# Reading an antibody interface with an Xre family regulator

The starting design is an antibody Fv set against a largely helical surface of an Xre family transcriptional regulator from Monoglobus pectinilyticus.

Target, possibly a single domain of the protein: MINKNNQQIIKTVLSEILLSKRKEYKLTQEAMAHKCHITCRSYVNLENAVSIPSTPTFINILIICDIDPGEFIKKLKNAGDYT

Starting design: VH: QVQLPESGPRLVKPSETLSLTCSVSGESINSAGPGWTWIRQHPGKGLEWIGNISFAGLEYYSPSLKTRLTISIDTSKNQFYLRLNSATAADTAVYYCARAGREYADDDVVYEVVQVWGQGTTVTVSS VL: DIVMTQSPLSLPVTPGEPASISCRSSQSLDLDEDVSALDWYLQKPGQSPQLLIYLDSYRFSGVPDRFSGSGSGTYFTLKISRVEAEDVGVYYCMQDFSVTLTFGQGTKVEIK

The two are predicted to dock like this:
Amino acid sequence: MINKNNQQIIKTVLSEILLSKRKEYKLTQEAMAHKCHITCRSYVNLENAVSIPSTPTFINILIICDIDPGEFIKKLKNAGDYT
Amino acid sequence: QVQLPESGPRLVKPSETLSLTCSVSGESINSAGPGWTWIRQHPGKGLEWIGNISFAGLEYYSPSLKTRLTISIDTSKNQFYLRLNSATAADTAVYYCARAGREYADDDVVYEVVQVWGQGTTVTVSS
Amino acid sequence: DIVMTQSPLSLPVTPGEPASISCRSSQSLDLDEDVSALDWYLQKPGQSPQLLIYLDSYRFSGVPDRFSGSGSGTYFTLKISRVEAEDVGVYYCMQDFSVTLTFGQGTKVEIK
């Protein structure tokens, strides 16, 4: 069972990575949402750490934005309490 | 109230490492959300962003300094650090640490801004 | 890097008069139709910088309403509707559109 603190850490870490990728690509939030094949509101919610994506959406984002799953897990372990 | 006093040597010899500490009080540095930033100001000049380290440990550095620069965090001491290797006279400046936090706009847009600044510490690179 | 160019670099003002500072970016800072990644800071004499305006037009907490920001794309303006003595200092624009943040050169505002 994922506790509330770990849920917030997942939201925050994904939010930071998406923001970083969008800035690297020099895209608007709307353009980034189109790139990720989701609505602009859904993308904004992810980038603002409001929501966690569904597993299919998450996998698509990892692929489309060239996010290394191993590096993502390392960032979660460093930020969270996964003992 | 968040406070960010900077500390470290005021004089650094050329080719040595410039090392500064920012002590964070009023907030845990391990809080989700804020990023921790270094900015400097050369004598009689404007502001120059140096770099940032995020909650997730994402590191961003100014391209002109990237090869010499490290920013790091020690959550147990509630501190973050600046290391700038191979210092030259051009690195003489006032150094600020700062907290980058999220602010809100009318349409639920959340944006990161540099909200809280330290008092600044002058570092001179001279023989 | 996104280059930020401010104008004027020096702005002598008379108290009670309006003042205007412009900032131009080397590329668009628009995040969407209504918001741009452009912030304004004030550094008063002998002090650390302080945030005034974020997202082009949003006043930070405690900033008087005589300060307003406007603009889009590559051109932005900070206006002071009536300058007061405590408004002297150096004003900086900054972009947070890219992962590398950059400031304008600064505009020094001083009382004539």
């Amino acid at each position: 069972m994922i506790n509330k603190n770990n849920q917030q850490i997942i939201k925050t870490v994904l939010s930071e990575i998406l923001l970083s990728k969008r800035k690297e690509y020099k895209l608007t939030q709307e353009a980034m949402a189109h790139k990720c094949h989701i609505t602009c509101r859904s993308y904004v919610n992810l980038e603002n750490a409001v929501s966690i994506p569904s597993t299919p959406t998450f996998i698509n984002i990892l692929i489309i934005c060239d996010i290394d799953p191993g590096e993502f897990i390392k960032k979660l372990k460093n930020a969270g309490d996964y003992t | 109230q968040v406070q960010l006093p900077e500390s470290g040597p005021r004089l650094v010899k050329p080719s040595e490492t410039l090392s500064l500490t920012c002590s964070v009080s009023g907030e845990s540095i391990n809080s989700a959300g804020p990023g921790w930033t270094w900015i400097r100001q050369h004598p009689g000049k404007g502001l120059e962003w140096i770099g940032n380290i995020s909650f997730a440990g994402l590191e961003y550095y100014s391209p002109s300094l990237k090869t010499r620069l490290t920013i790091s965090i020690d959550t147990s001491k509630n501190q973050f650090y600046l290391r700038l290797n191979s210092a030259t006279a051009a690195d003489t400046a006032v150094y600020y640490c700062a907290r980058a936090g999220r602010e809100y706009a009318d349409d639920d847009v959340v944006y990161e801004v540099v909200q809280v600044w330290g008092q600044g510490t002058t570092v001179t690179v001279s023989s | 890097d996104i280059v930020m160019t401010q104008s004027p670099l020096s702005l002598p003002v008379t108290p009670g008069e309006p003042a205007s500072i412009s900032c131009r970016s080397s590329q668009s800072l628009d995040l969407d139709e209504d918001v741009s990644a452009l912030d304004w800071y004030l550094q008063k004499p002998g002090q650390s910088p302080q945030l005034l305006i974020y997202l082009d037009s949003y006043r930070f907490s405690g900033v008087p309403d005589r300060f307003s920001g406007s603009g889009s794309g590559t051109y932005f303006t900070l206006k002071i509707s009536r300058v007061e003595a405590e408004d002297v200092g150096v004003y900086y624009c900054m972009q947070d559109f890219s992962v590398t943040l950059t400031f304008g050169q600064g505009t020094k505002v001083e009382i004539k």

Binder residues carry H: for the heavy chain or L: for the light chain, and target residues have no prefix. Numbering is sequential along each chain. All structures and outcomes here are computed, so real binding may differ.

CDR-H2 lies along the target helix bearing Thr12, Glu16 and Ser20, and reaches Lys75 and Ala79. CDR-H3 hydrogen-bonds to Ser15 and Asn48, while CDR-L3 meets Lys23 and Lys26. Each variant is built on and compared with the reference, the best design so far.

## The heavy-chain loops and CDR-L3

Problem: What happens with H:Tyr60 to His, H:Asp108 to Leu and H:Tyr111 to Asp together?

Solution: The variant is predicted to strengthen binding greatly and becomes the reference. In CDR-H2, H:His60 keeps the hydrogen bond to Ser20. In CDR-H3, H:Leu108 trades a backbone hydrogen bond to Asn48 for nonpolar contact with Val44, while position 111 stays off the target. H:Glu112 gains contact with Leu19 and a salt bridge to Lys23. Leucine plausibly suits Val44 better than a charge does, but no edit can be credited alone.

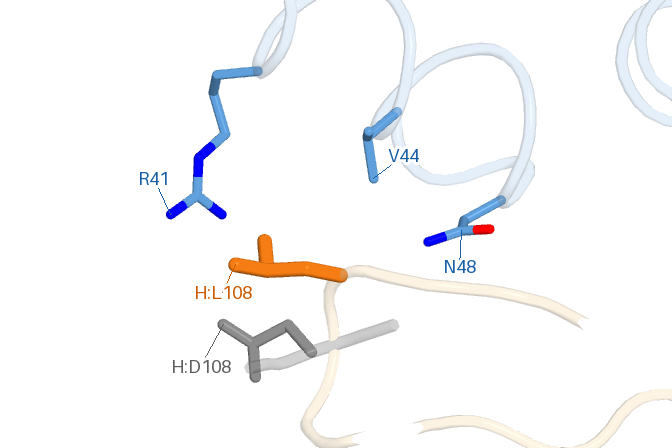
H:Asp108 to Leu near Arg41, Val44 and Asn48, with the old side chain gray, the new one orange and target residues blue. In every panel, a dashed line is a polar contact in that particular model; the text goes by what most predictions agree on, which may be fewer bonds.

Problem: How does L:Val99 to Pro fare in CDR-L3?

Solution: It is predicted to be neutral, so valine stays. Proline, also small and nonpolar, keeps the Lys23 contact and adds Glu24, while L:Phe97 loses Leu27.

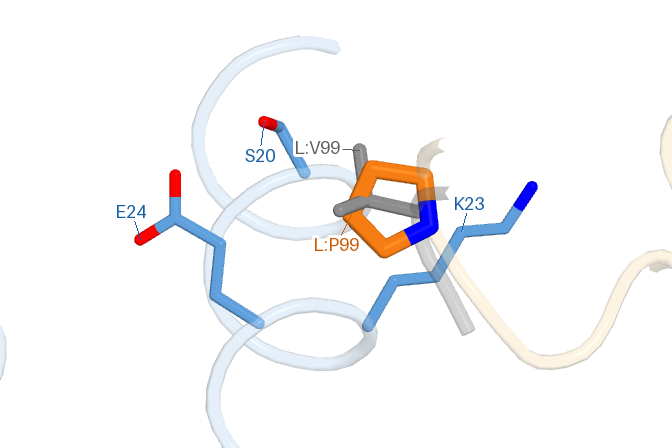
L:Val99 to Pro beside Ser20, Lys23 and Glu24.

Problem: What about H:Gly33 to Leu, H:Leu58 to Phe and H:Tyr104 to Ile?

Solution: The set is predicted to be strongly deleterious. In the reference, H:Leu58 rests against Glu16, Ile17 and Lys75, while H:Gly33 in CDR-H1 grazes Glu16 and H:Tyr104 in CDR-H3 grazes Asn48. The variant cannot be placed reliably on the target, leaving the cause unresolved.

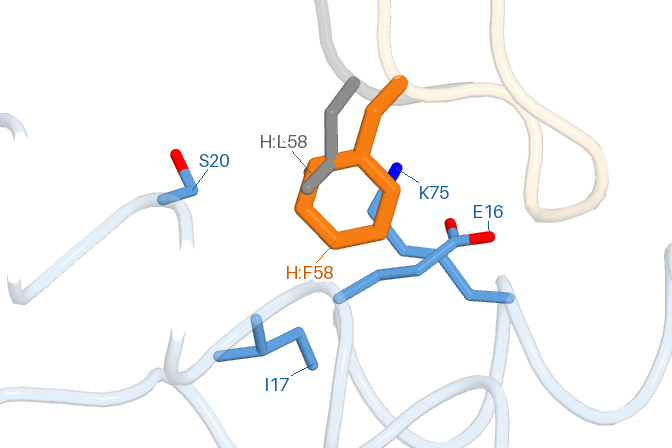
H:Leu58 to Phe with Glu16, Ile17, Ser20 and Lys75.

Problem: What does H:Phe55 to Asn do in CDR-H2?

Solution: It is predicted to weaken binding sharply. The ring lies against Thr12 and Ala79, whereas asparagine finds no lasting partner. H:Ala56 also loses Val13, and the H:Glu112 salt bridge disappears. A small polar group probably cannot replace the ring's nonpolar surface.

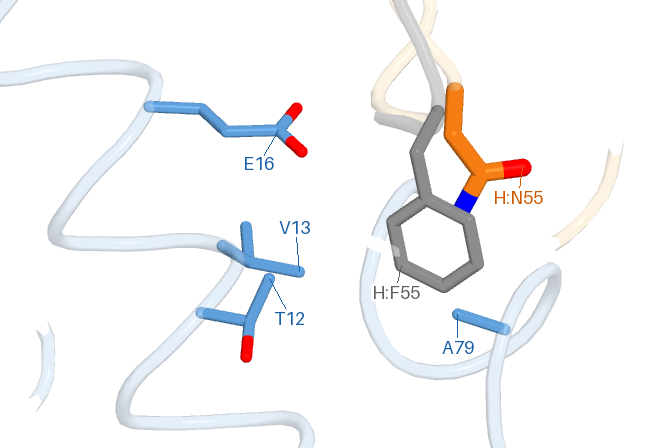
H:Phe55 to Asn with Thr12, Val13, Glu16 and Ala79.

Problem: What follows from L:Ser98 to Gln in CDR-L3?

Solution: A large weakening of binding is predicted. Serine only brushes Lys23 and Lys26, yet the variant has no dependable placement. Space may be tight, though the contacts do not establish this.

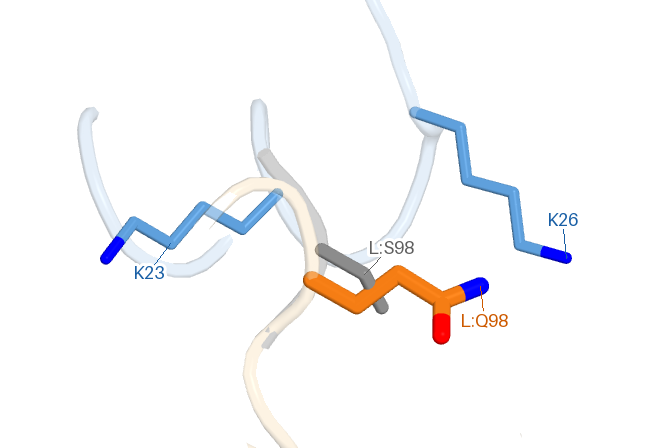
L:Ser98 to Gln near Lys23 and Lys26.

## Around the Glu16 helix

Problem: How do H:Gly33 to Tyr, H:Phe55 to Tyr and H:Leu58 to Val combine?

Solution: They are predicted to weaken binding. H:Tyr33 gains Thr12 and a backbone hydrogen bond to Glu16. H:Tyr55 leaves Thr12, keeps Ala79 and bonds to the Asn78 backbone. The shorter H:Val58 retains only Lys75, and H:Ala56 loses Val13 and Glu16. Lost coverage of the helix may outweigh the gains.

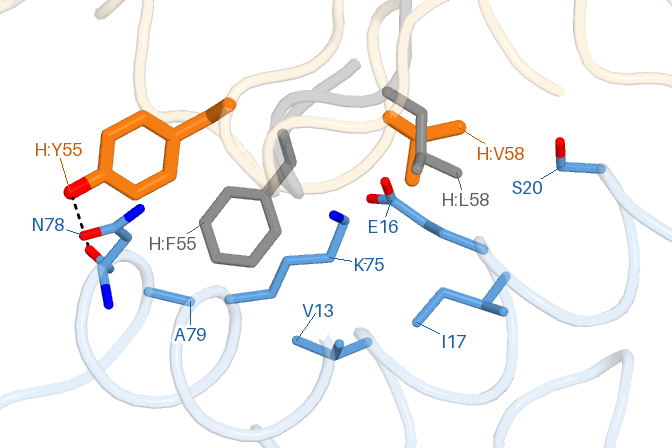
H:Phe55 to Tyr and H:Leu58 to Val with Val13, Glu16, Ile17, Ser20, Lys75, Asn78 and Ala79.

Problem: What is the effect of H:Leu58 to Ile, H:Tyr104 to Leu and L:Ser98 to Thr?

Solution: The combination is predicted to be highly deleterious. No reliable arrangement emerges to compare with the old contacts. Isoleucine and threonine both branch close to the backbone, which could hinder the fit, but the edits cannot be separated.

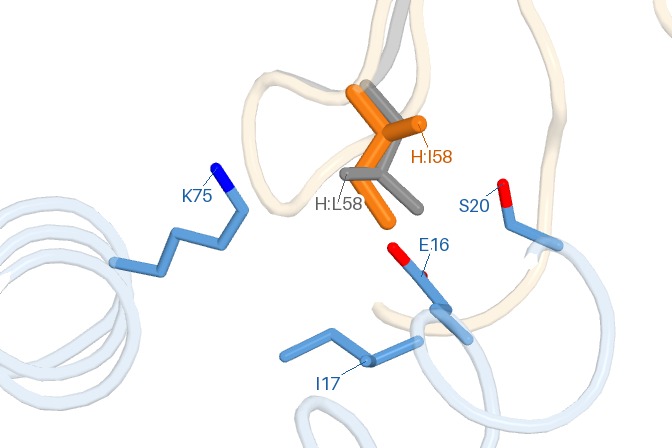
H:Leu58 to Ile with Glu16, Ile17, Ser20 and Lys75.

Problem: What comes of H:Ala56 to Ile in CDR-H2?

Solution: This edit is predicted to be beneficial and joins the reference. Isoleucine keeps alanine's contacts with Val13 and Glu16, probably filling the space more fully. Glu16 loses its hydrogen bonds to H:Ser54 and the position 56 backbone but gains a salt bridge with H:Arg102, although the like-charged H:Glu112 is now close too.

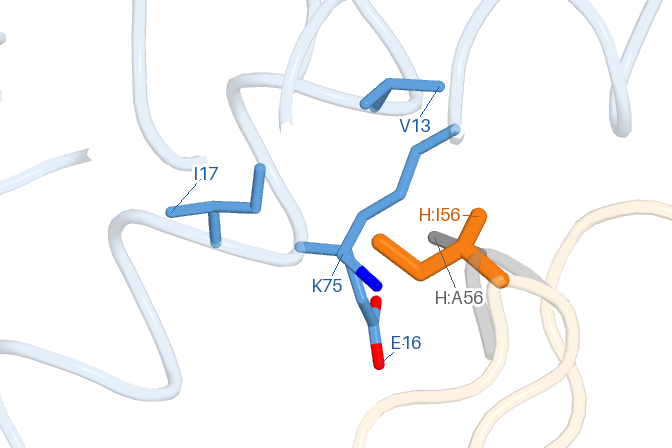
H:Ala56 to Ile with Val13, Glu16, Ile17 and Lys75.

Problem: How does H:Arg102 to Tyr fare in CDR-H3?

Solution: Binding is predicted to weaken greatly. Arginine hydrogen-bonds to Ser15 and the Glu47 backbone, besides pairing with Glu16. Tyrosine bonds to Glu16 and touches Leu19, but apparently cannot replace the positive charge and multiple hydrogen-bond donors.

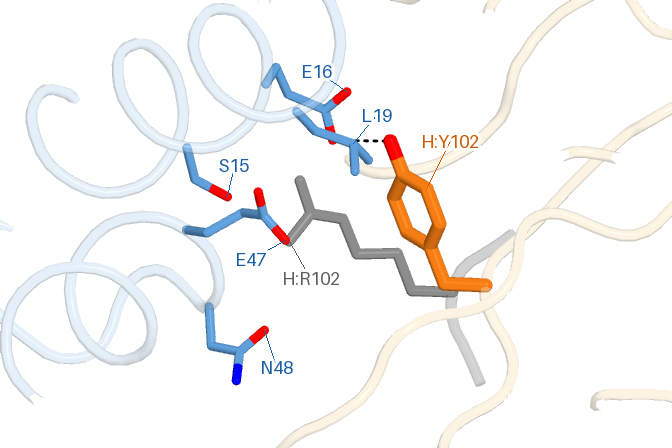
H:Arg102 to Tyr with Ser15, Glu16, Leu19, Glu47 and Asn48.

Problem: What about H:Leu58 to Tyr, H:Leu108 to Phe and L:Val99 to Asp?

Solution: Together they are predicted to be strongly deleterious. H:Tyr58 keeps Lys75 but exchanges Glu16 and Ile17 for Ser20. The other positions keep their partners, though L:Asp99 puts a negative charge beside Glu24. Either the shifted contact or charge repulsion could contribute.

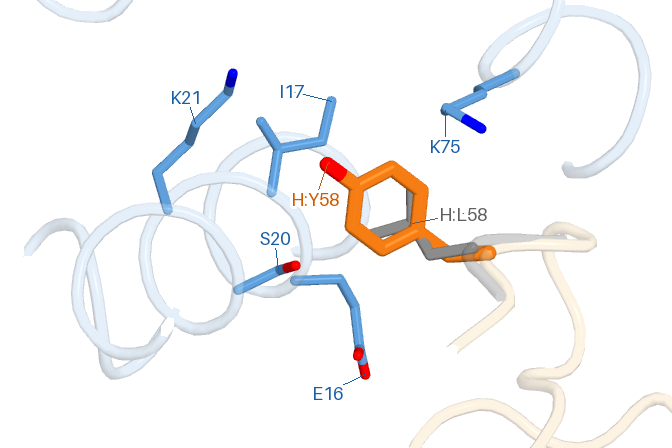
H:Leu58 to Tyr with Glu16, Ile17, Ser20, Lys21 and Lys75.

Problem: What happens with H:Leu58 to Gly alone?

Solution: It is predicted to weaken binding severely. Glycine gives up Glu16 and Ile17 and hardly reaches Lys75, while H:Phe55 slips from Thr12 and Glu16 toward Asn78. The leucine seems to help seat the whole loop.

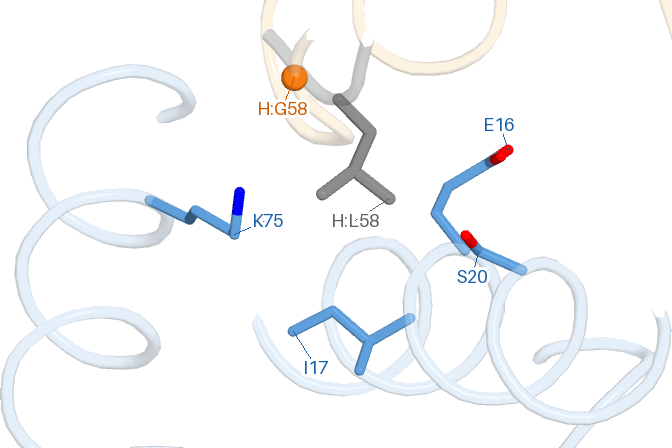
H:Leu58 to Gly with Glu16, Ile17, Ser20 and Lys75.

Problem: And with H:Leu58 to Gln?

Solution: This too is predicted to be highly deleterious. Glutamine hydrogen-bonds to Ser20 but loses leucine's packing against Glu16, Ile17 and Lys75. Comparable size appears insufficient without the nonpolar shape.

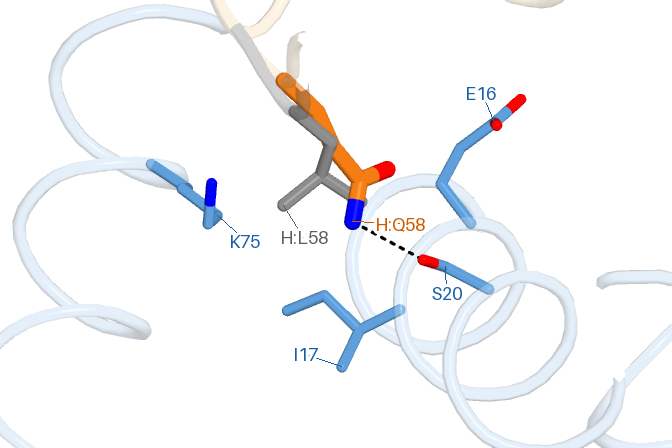
H:Leu58 to Gln with Glu16, Ile17, Ser20 and Lys75.

## The Asn48 patch and the interface rim

Problem: What does H:Val110 to Tyr do in CDR-H3?

Solution: It is predicted to strengthen binding and is carried forward. Valine only skims Arg22, Glu47 and Asn48. Tyrosine lies against Leu19, Glu47 and Asn48 and hydrogen-bonds to Glu47, while H:Tyr104 gains a bond to Asn48. A long ring with a polar tip seems to suit this mixed surface.

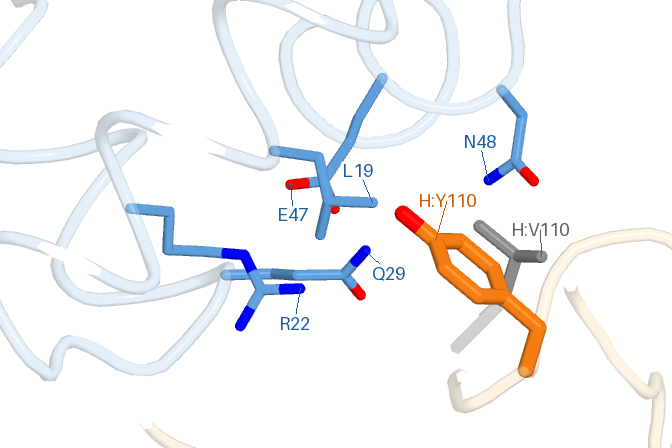
H:Val110 to Tyr with Leu19, Arg22, Gln29, Glu47 and Asn48.

Problem: How does H:Ile56 to Tyr compare?

Solution: The edit is predicted to be deleterious. Tyrosine keeps Val13, Glu16 and Lys75, and adds Asn78 and Ala79, with a backbone hydrogen bond to Asn78. These contacts do not explain the decline, and a longer contact list need not mean a better fit.

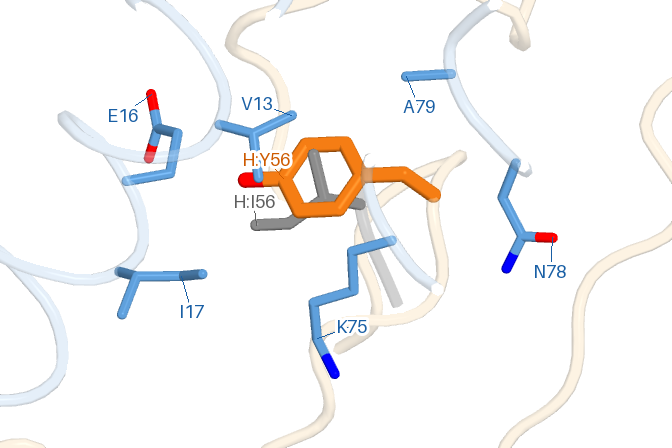
H:Ile56 to Tyr with Val13, Glu16, Ile17, Lys75, Asn78 and Ala79.

Problem: What follows from L:Thr100 to Pro in CDR-L3?

Solution: Much weaker binding is predicted. Threonine stays clear of the target, and proline just brushes Lys26. Despite some new heavy-chain contacts, the salt bridge from H:Glu112 to Lys23 is lost. Proline's constrained backbone may reshape the loop and shift its neighbours.

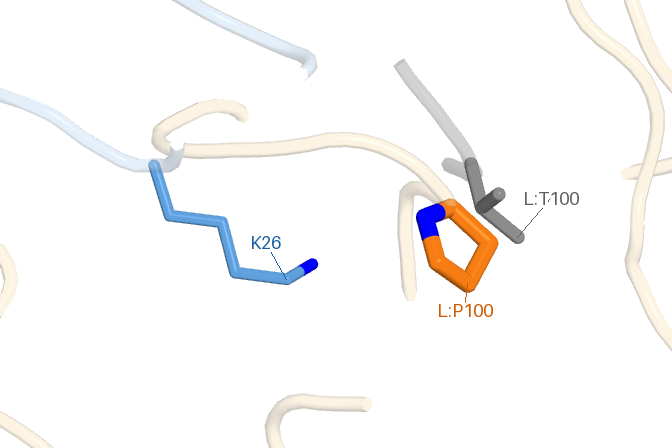
L:Thr100 to Pro near Lys26.

Problem: What results from H:Gly33 to Phe, L:Ser57 to Ala and L:Leu101 to Tyr?

Solution: The variant is predicted to be neutral and is not kept. H:Phe33 settles against Thr12 and Glu16, with a backbone hydrogen bond to Glu16, but H:Arg102 loses its salt bridge there, so the effects may cancel. L:Ala57 in CDR-L2 remains off the target, and L:Tyr101 in CDR-L3 only grazes Lys23.

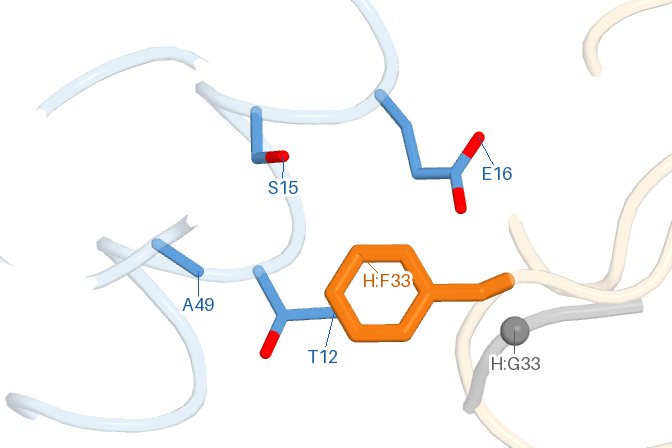
H:Gly33 to Phe with Thr12, Ser15, Glu16 and Ala49.

## What the target wants

The best design overall carries H:Ala56 to Ile, H:Tyr60 to His, H:Asp108 to Leu, H:Val110 to Tyr and H:Tyr111 to Asp. It has a confidently modelled interface and is predicted to bind far more strongly than the starting design.

Final design: VH: QVQLPESGPRLVKPSETLSLTCSVSGESINSAGPGWTWIRQHPGKGLEWIGNISFIGLEHYSPSLKTRLTISIDTSKNQFYLRLNSATAADTAVYYCARAGREYADDLVYDEVVQVWGQGTTVTVSS VL: DIVMTQSPLSLPVTPGEPASISCRSSQSLDLDEDVSALDWYLQKPGQSPQLLIYLDSYRFSGVPDRFSGSGSGTYFTLKISRVEAEDVGVYYCMQDFSVTLTFGQGTKVEIK

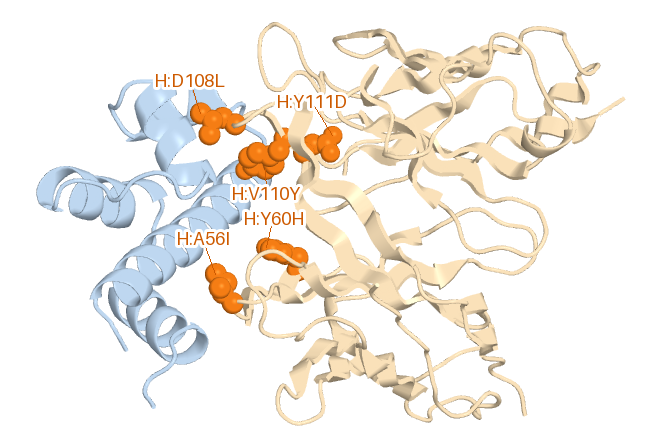
The final complex, with the target pale blue, the binder pale orange and side chains that differ from the start as orange spheres.

The predictions favor nonpolar CDR-H2 side chains against Thr12, Val13, Ile17 and the carbon chains of Glu16 and Lys75: H:Phe55, H:Ile56 and H:Leu58. Beside them, H:His60 supplies a hydrogen bond to Ser20.

In CDR-H3, they favor a positive hydrogen-bond donor, H:Arg102, for Ser15 and Glu16, and H:Tyr110 across Leu19, Glu47 and Asn48. H:Leu108 covers Val44, though its own contribution is untested. The acidic H:Glu112 and L:Asp96 pair with Lys23.

The predictions argue against a small polar residue at H:55, tyrosine at H:56 or H:102, and replacing H:Leu58, since every variant that does so fares worse. In CDR-L3 they disfavor glutamine at L:98 and proline at L:100, even though the original residues there make little direct contact.